# Fitting a nanobody to a charged surface of xylulose kinase

A protein surface that mixes acids, bases and small nonpolar patches poses an awkward chemical problem. A binder must pay for stripping water from each polar group it covers, and a charge that suits one neighbor may repel the next. Our target, a xylulose kinase from Spirochaetota, presents such a surface, built from helices and loops. All structures and binding effects here are computed, and would need confirming by experiment.

Target sequence: MNCTVASEQIRMLFGMSIEDMNYSAAMAPIGAEGIVVLPFFNGERIPNLPQGKAGILGGTATNFSKENIARAAMEAAIFGMRIGLESFKRLGFPACEIRLTGGGAKSALWREIAANVTGLPVHVPKEEEAAALGAALQALWCYECIQRSRPVEIETIVDKHVNFDEGSNVEPEKLKVMKYEAAYAEYEKYLGALTPLYR

Starting nanobody: QVQLQESGGGLVQAGGSLRLSCAASRSISDFNEMNWYRQPPGMQRELVATISRNDNTDYADSVKGRFTISRDRARNTVYLQMNSLKPEDTGVYYCNAESYDYGAEYKDNYWGQGTQVTVSS

The predicted pose of the binder on its target:
């Protein structure tokens, strides 16, 4: 999933720095006062919409603001993640937490949206260690598999050697999760209504 | 450097009303959200009511229709009007304010000391 494409397109449209984009989104409430962004600037794999196009929907004379559109663009990224998580759940692989890395993991707003849209706790590996440890952990995993003559779960290796930034952890908040259930339903409604147009 | 001071708690009979106040030491227009939480005896703290900087409000199901959050920007004060109180509403009520820094990399949380609300049957 490409979490930054829609927010980058909106950021460039309004001529904002990354910091301005994040701050503008933070000024808007959960659900962006009914603005919905469909983030398919480059199509989408989940749901499978290779011909998908972006859209800004639900605008009225009173809610069509930079802040609400910026917020909706960030929320759309996480709504897309949630669609994927629910697909994995239907296949028997329910998630119990979200692990964020990269630039989005530095943003308290992104972490809070992720936790409250998905209803799952969000954890952030320390960025420096995550980037530095990637190749080393994979090599250790290969070594362990060879030494034991059997597969070793990569999660076991990661849990032993990855440090987490406990101060960046975010727990979902019940009332905010409920607000995002309503916003997610609106997102799905617009997605369903527009999907026939992307064929 | 932000102080939140709650007042208005006390003992009230079931069916009664109380109005909680939360005075802030700086402009409440600076906050992204202001919230009321409560902690019932022996239980976890729970979010009860929220008001965004755009005056959007939300309430926990257990208090919806009975509680109203509002604010007075001129007085830097947020209120919780609590009507039709039930013994289940007993607990320590906390005022909370949240603000994002520029760039939204950090979110600051400010808490008051709490005010006790006791609803007798």
């Amino acid at each position: 999933m490409n979490c930054t494409v829609a927010s980058e397109q909106i950021r460039m449209l309004f001529g904002m720095s990354i910091e301005d984009m994040n701050y503008s989104a933070a000024m808007a409430p959960i659900g962006a006062e009914g603005i919905v962004v469909l983030p398919f600037f480059n199509g989408e794999r989940i749901p499978n919409l290779p011909q998908g196009k972006a859209g800004i929907l639900g605008g009225t004379a009173t809610n069509f603001s930079k802040e609400n559109i910026a917020r909706a663009a960030m929320e759309a990224a996480i709504f897309g993640m949630r669609i994927g998580l629910e697909s994995f759940k239907r296949l028997g692989f329910p998630a119990c937490e979200i692990r964020l890395t990269g630039g989005g993991a530095k943003s308290a707003l992104w972490r809070e949206i992720a936790a409250n849209v998905t209803g799952l706790p969000v954890h952030v590996p320390k960025e420096e260690e995550a980037a530095a440890l990637g190749a080393a952990l994979q090599a250790l995993w290969c070594y362990e598999c060879i030494q034991r003559s059997r597969p070793v779960e990569i999660e076991t290796i990661v849990d032993k050697h990855v440090n987490f930034d406990e101060g960046s952890n975010v727990e979902p908040e019940k009332l905010k999760v409920m607000k995002y259930e309503a916003a997610y339903a609106e997102y799905e409604k617009y997605l369903g209504a527009l999907t026939p147009l992307y064929r | 450097q932000v102080q939140l001071q709650e007042s208005g708690g006390g003992l009230v009979q079931a069916g009664g009303s109380l109005r909680l106040s939360c005075a802030a030491s700086r402009s409440i227009s600076d906050f992204n959200e202001m919230n009321w939480y409560r902690q019932p005896p022996g239980m976890q703290r729970e979010l009860v009511a929220t008001i965004s900087r755009n005056d959007n409000t939300d309430y926990a199901d257990s208090v919806k229709g009975r509680f109203t959050i509002s604010r007075d920007r001129a007085r830097n004060t947020v209120y919780l009007q609590m009507n039709s109180l039930k013994p289940e509403d007993t607990g320590v009520y906390y005022c909370n304010a949240e603000s994002y820094d520029y760039g939204a990399e950090y979110k600051d949380n400010y808490w008051g000391q709490g005010t006790q609300v006791t609803v007798s049957s």

Residues are numbered sequentially along each chain, without an antibody numbering scheme. Every replacement is in the nanobody, whose binding loops are CDR1, CDR2 and CDR3. Each mutant is compared with its parent, the best design so far.

## Alanine 104 to serine

This CDR3 replacement is predicted to be deleterious and is dropped. Ala104 rests against the target's Asn22 and uses its backbone to hydrogen-bond with Ser107 and Ala108. Serine adds a bond to the Asn22 backbone but loses the one to Ser107, while the binder's Glu105 switches its backbone bond from the target's Ala108 to Arg111. The hydroxyl may cost more in disturbed loop geometry than it earns.

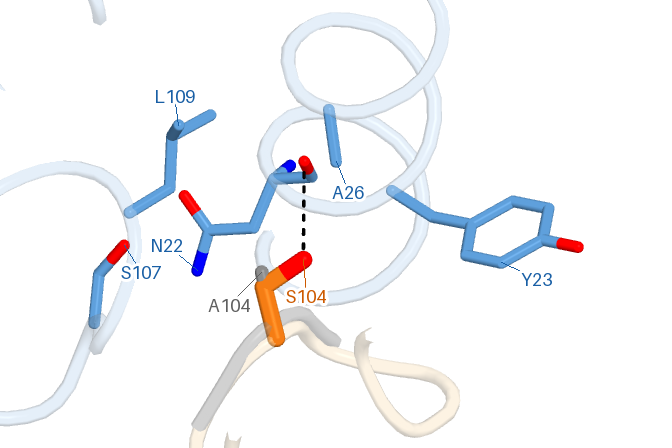
Alanine 104 to serine near the target's Asn22 and Ser107, with the old side chain gray, the new one orange and target residues blue. Throughout, dashed lines are the polar contacts of just the one model drawn; only those that persist from model to model count as bonds in the text.

## Serine 52 to arginine

With arginine at this CDR2 position, the modelled interaction gets weaker, so serine stays. Ser52 only grazes the target's Pro29, whereas arginine lies against it. It finds no acidic partner, however, and partly burying an unpaired charge probably outweighs the extra contact.

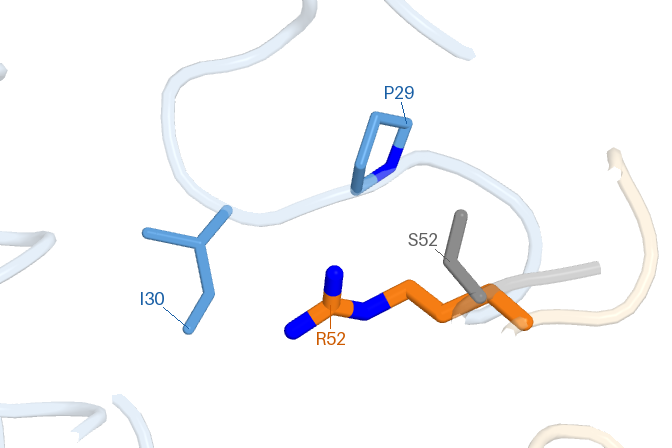
Serine 52 to arginine beside the target's Pro29 and Ile30.

## Asparagine 109 to arginine

This mutant scores above the parent and takes its place. Asn109, in CDR3, has no lasting contact with the target. The longer, positive arginine reaches the target's Glu112 and forms a salt bridge, a plausible source of the gain.

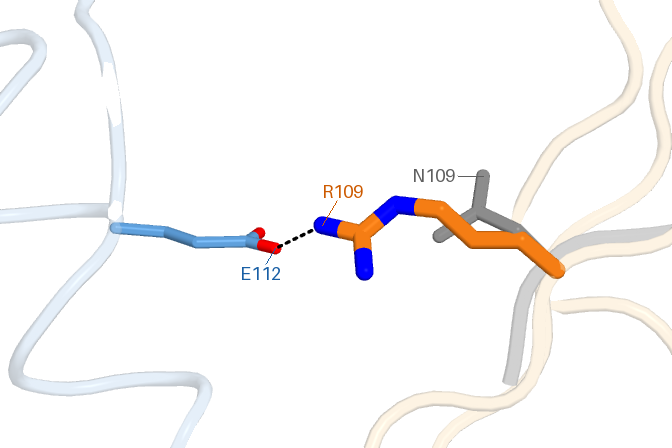
Asparagine 109 to arginine with the target's Glu112.

## Alanine 104 to phenylalanine

Phenylalanine is predicted to be neutral and is not kept. The ring retains contact with the target's Asn22 and trades Leu109 for Tyr23, while the backbone bond to Ser107 disappears. Other hydrogen bonds come and go across the interface, so gains and losses may simply cancel.

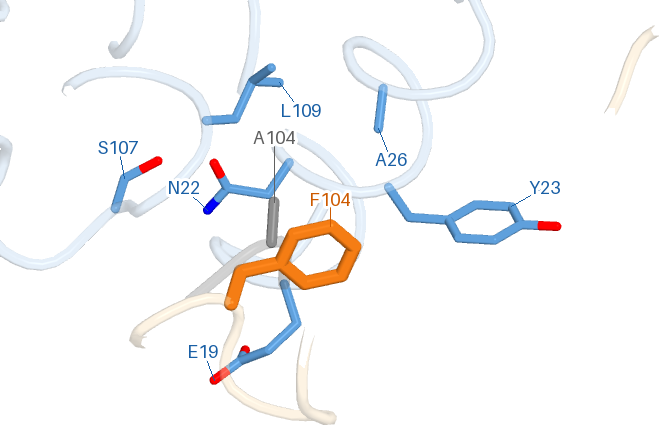
Alanine 104 to phenylalanine among the target's Asn22, Tyr23, Ser107 and Leu109.

## Asparagine 54 to tyrosine and tyrosine 59 to asparagine

Together, these CDR2 replacements are expected to reduce affinity, and both are discarded. Tyr54 settles onto the target's Met27 and Pro29, which asparagine only brushes. Position 59 stays at the fringe of the target's Leu175. In the binder's framework, Tyr37 gains a hydrogen bond to the target's Glu173 as Leu47 loses contact with it. These contacts do not explain the decline or show which replacement causes it.

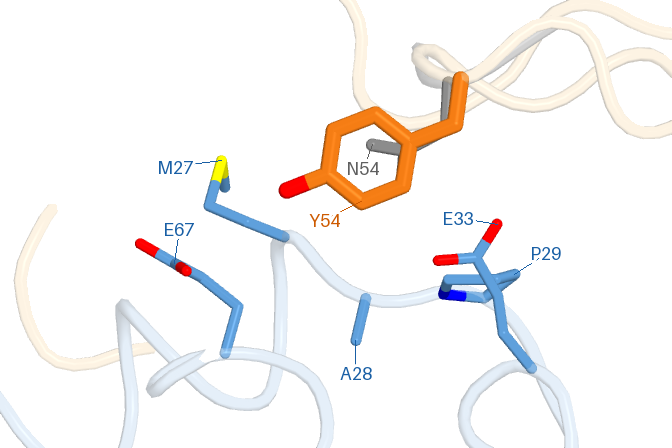
Asparagine 54 to tyrosine near the target's Met27, Pro29 and Glu33.

## Tyrosine 102 to arginine and glycine 103 to aspartate

The mutant scores below the parent, which is retained. In CDR3, Tyr102 lies across the target's Glu19, Asp20 and Tyr23 and hydrogen-bonds to Asp20. Arginine might seem suited to those acids, yet it hardly reaches them. Asp103 loses glycine's backbone bond to the target's Asn22 and puts a negative charge against Glu19. Lost aromatic packing and charge repulsion could both contribute.

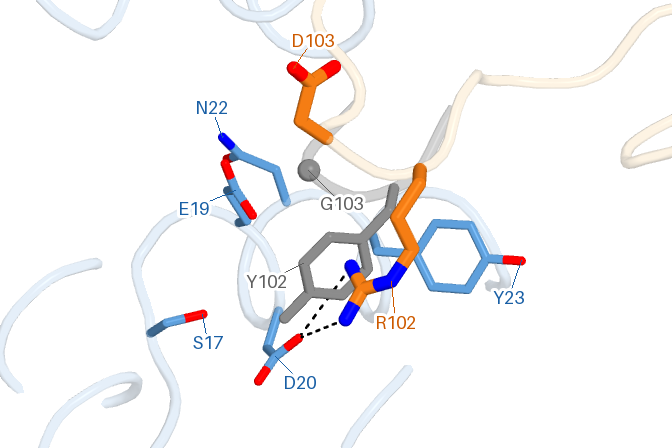
Tyrosine 102 to arginine and glycine 103 to aspartate, facing the target's Glu19, Asp20, Asn22 and Tyr23.

## Aspartate 101 to proline

Proline is expected to enhance affinity and is carried forward alongside Arg109. Neither residue at this CDR3 position does more than skim the target's Tyr23, so the effect is probably indirect. Proline restricts the backbone, which may hold the loop in a useful shape, and it removes a negative charge from a loop facing several acids. Nearby contacts shift: the binder's Gly103 and Ala104 let go of the target's Asn22, and Glu105 gains a backbone bond to the target's Arg111 while nearing the like-charged Asp165.

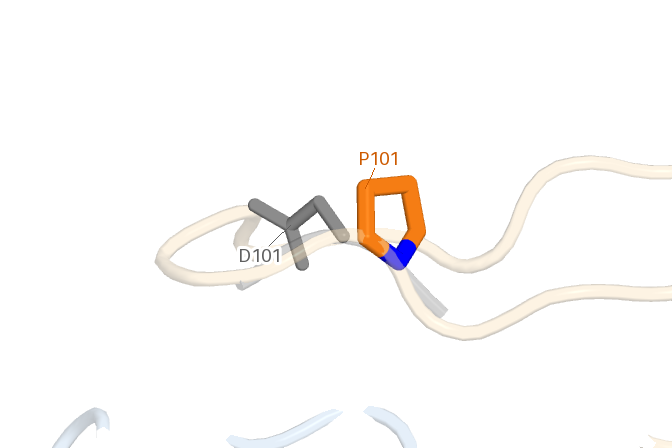
Aspartate 101 to proline, with no target residue close enough to be drawn.

## Proline 101 to serine and glutamate 105 to alanine

The modelled interaction weakens with this pair, so Pro101 and Glu105 remain. Ser101 is as peripheral as proline. Ala105 escapes the repulsion from the target's Asp165, but gives up packing against Lys106 and the backbone bond to Arg111. The binder's Tyr102 and Tyr106 also lose interactions, although Ala104 regains some. A looser loop, the shorter side chain or both could be responsible.

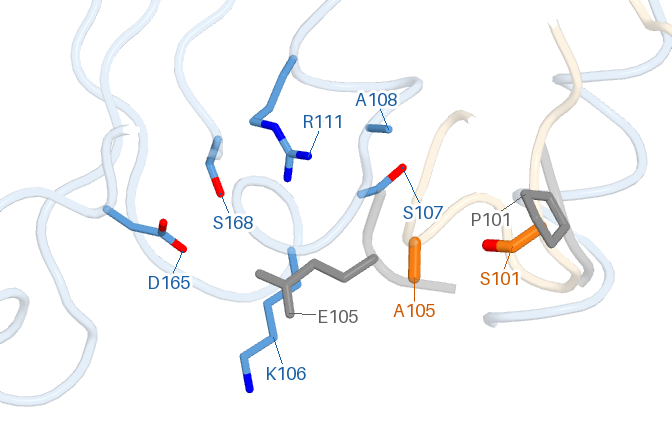
Proline 101 to serine and glutamate 105 to alanine, with the target's Lys106, Arg111 and Asp165.

## Tyrosine 59 to tryptophan

Predicted affinity is essentially unchanged, and the parent stands. Tryptophan, like tyrosine, makes only glancing contact with the target's Leu175, so the larger ring apparently finds nothing more to cover.

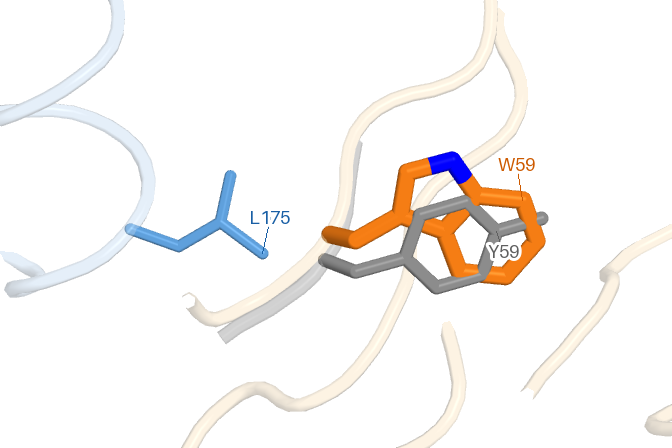
Tyrosine 59 to tryptophan near the target's Leu175.

## Arginine 53 to tyrosine and asparagine 54 to leucine

This CDR2 pair scores level with the parent and is set aside. Tyr53 leans on the target's Met27 as arginine does, suggesting that this contact needs nonpolar surface more than charge. Leu54 remains marginal. Elsewhere, the binder's Asn56 gains a hydrogen bond to the target's Glu33, while Tyr100 loses one to the target's Glu112.

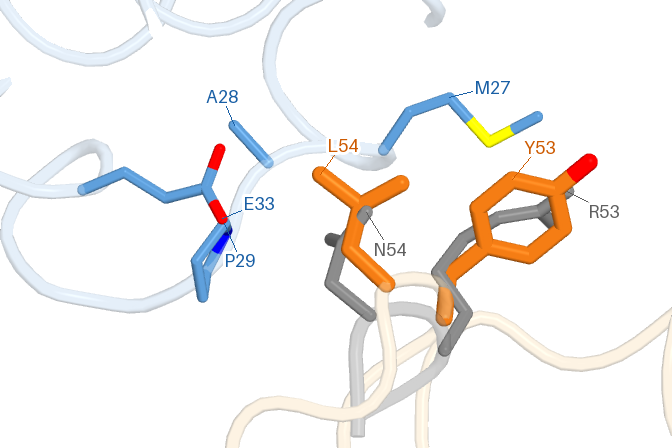
Arginine 53 to tyrosine and asparagine 54 to leucine by the target's Met27, Pro29 and Glu33.

## Serine 52 to aspartate and tyrosine 100 to phenylalanine

The combination is predicted to be neutral, and neither replacement is adopted. Asp52 stays on the edge of the target's Pro29. In CDR3, Phe100 keeps tyrosine's seat on the target's Ala26, Ala108 and Leu109 but cannot hydrogen-bond to Glu112. Unless Asp52 compensates, the ring matters more than its hydroxyl.

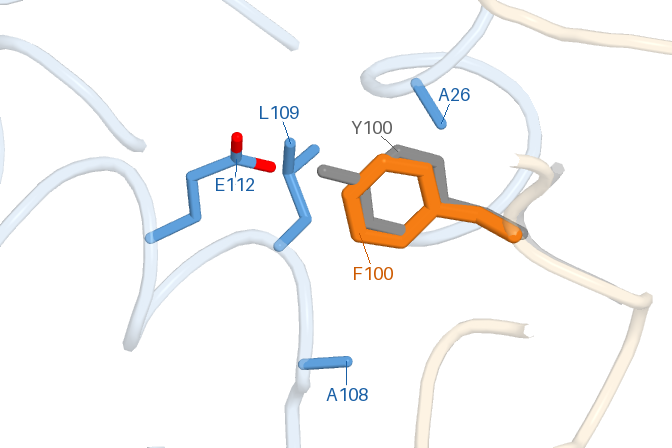
Tyrosine 100 to phenylalanine among the target's Ala26, Ala108, Leu109 and Glu112.

## Serine 52 to valine

Valine leaves the modelled interaction about as strong as before and is not retained. It comes no further onto the target's Pro29 than serine does, and a new hydrogen bond from the binder's Asn54 to the target's Glu33 brings no evident benefit. Compact residues seem to be tolerated here, unlike the long arginine.

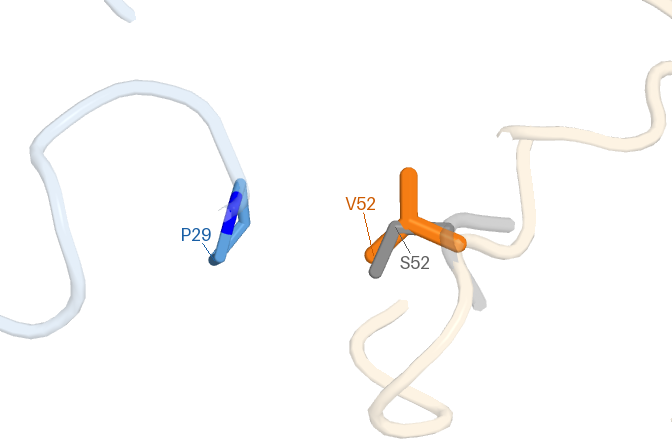
Serine 52 to valine next to the target's Pro29.

## Asparagine 32 to arginine

This CDR1 replacement is predicted to be strongly deleterious, and the parent is kept. Asn32 hydrogen-bonds to the backbone of the target's Ala26. Arginine preserves that bond, adds another to the Ala28 backbone and presses against Ala26 and Met27. It also brings its charge close to the target's Arg71. That repulsion, perhaps with crowding, probably overwhelms the added contacts.

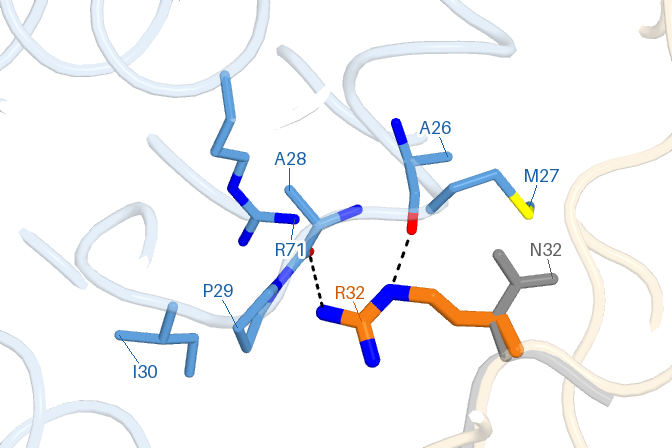
Asparagine 32 to arginine near the target's Ala26, Met27, Ala28 and Arg71.

## Tyrosine 106 to glutamine

The mutant scores about the same as the parent, so tyrosine stays. Tyr106, in CDR3, hydrogen-bonds to the target's Asp165 and covers Gly167 and Ser168. Glutamine bonds instead to Arg111 and Ser168, apparently an even exchange in this polar region.

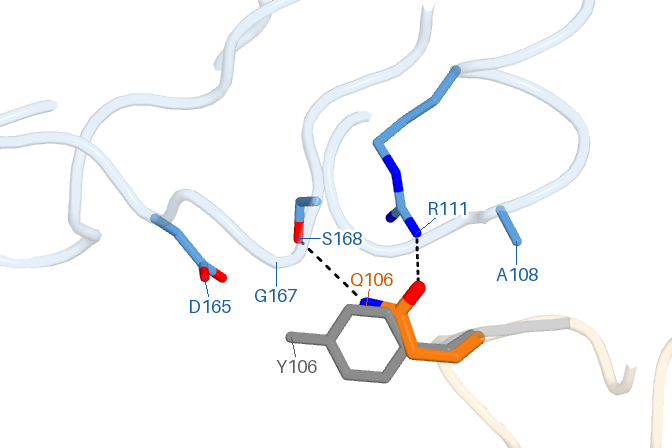
Tyrosine 106 to glutamine among the target's Arg111, Asp165, Gly167 and Ser168.

## Asparagine 56 to valine and alanine 104 to serine

These replacements are together predicted to be beneficial, and both are kept. In CDR2, Val56 rests on the target's Pro29 as asparagine does, but offers a nonpolar surface that should suit the proline ring better. The binder's Asn54 gains a hydrogen bond to the target's Glu33 and Tyr106 packs against the target's Asp165, while Tyr100 loses its bond to Glu112.

Serine 104 alone scored below the starting design, where alanine contacted the target. In this loop, neither residue does so consistently, which may remove the penalty. Valine is a plausible source of the gain, but no mutant isolates it.

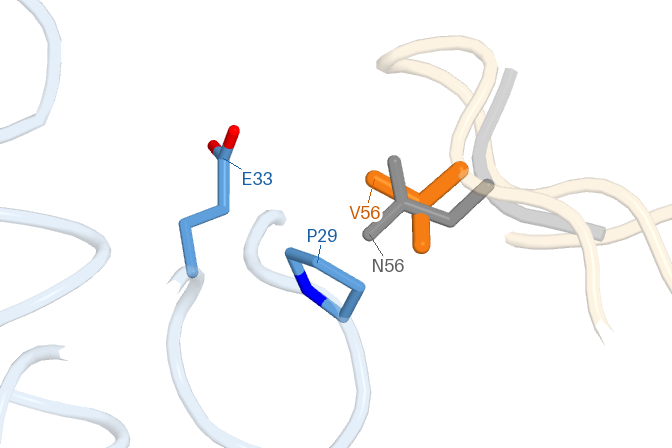
Asparagine 56 to valine beside the target's Pro29 and Glu33.

## The final design

The best design carries Val56, Pro101, Ser104 and Arg109. It scores far above the starting nanobody, and its interface is predicted with confidence.

Final nanobody: QVQLQESGGGLVQAGGSLRLSCAASRSISDFNEMNWYRQPPGMQRELVATISRNDVTDYADSVKGRFTISRDRARNTVYLQMNSLKPEDTGVYYCNAESYPYGSEYKDRYWGQGTQVTVSS

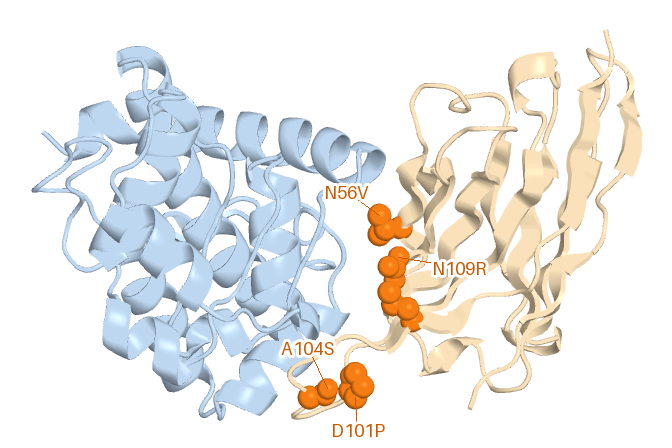
The final complex, with the target pale blue, the binder pale orange and the side chains that differ from the start as orange spheres.

## What this target wants from a binder

The predictions favor aromatic rings in CDR3: one at position 100 over the target's Ala26, Ala108 and Leu109, and tyrosine at 102 across Glu19, Asp20 and Tyr23. Proline is favored at 101, probably for loop shape, and either tyrosine or glutamine serves at 106. Nonpolar surface appears to suit positions 53 and 56, against the target's Met27 and Pro29.

Charges are favored where they have partners. In the final model, the binder's Glu33 pairs with the target's Lys176, Asp58 with Lys179, and Lys107 with Glu112. Arginine is also favored at 109, although its salt bridge to Glu112 is not among the steady contacts of that model. In the framework, Tyr37 and Leu47 meet the target's Glu173, Leu175 and Lys176.

The predictions argue most strongly against arginine at 32, near the target's Arg71, where the small, neutral asparagine fits. They also disfavor arginine at 52 and the pairing of Arg102 with Asp103. Extra bulk at 59 or 104 brings no predicted gain, and added contacts seem worth little when they leave a charge unpaired or beside a like one.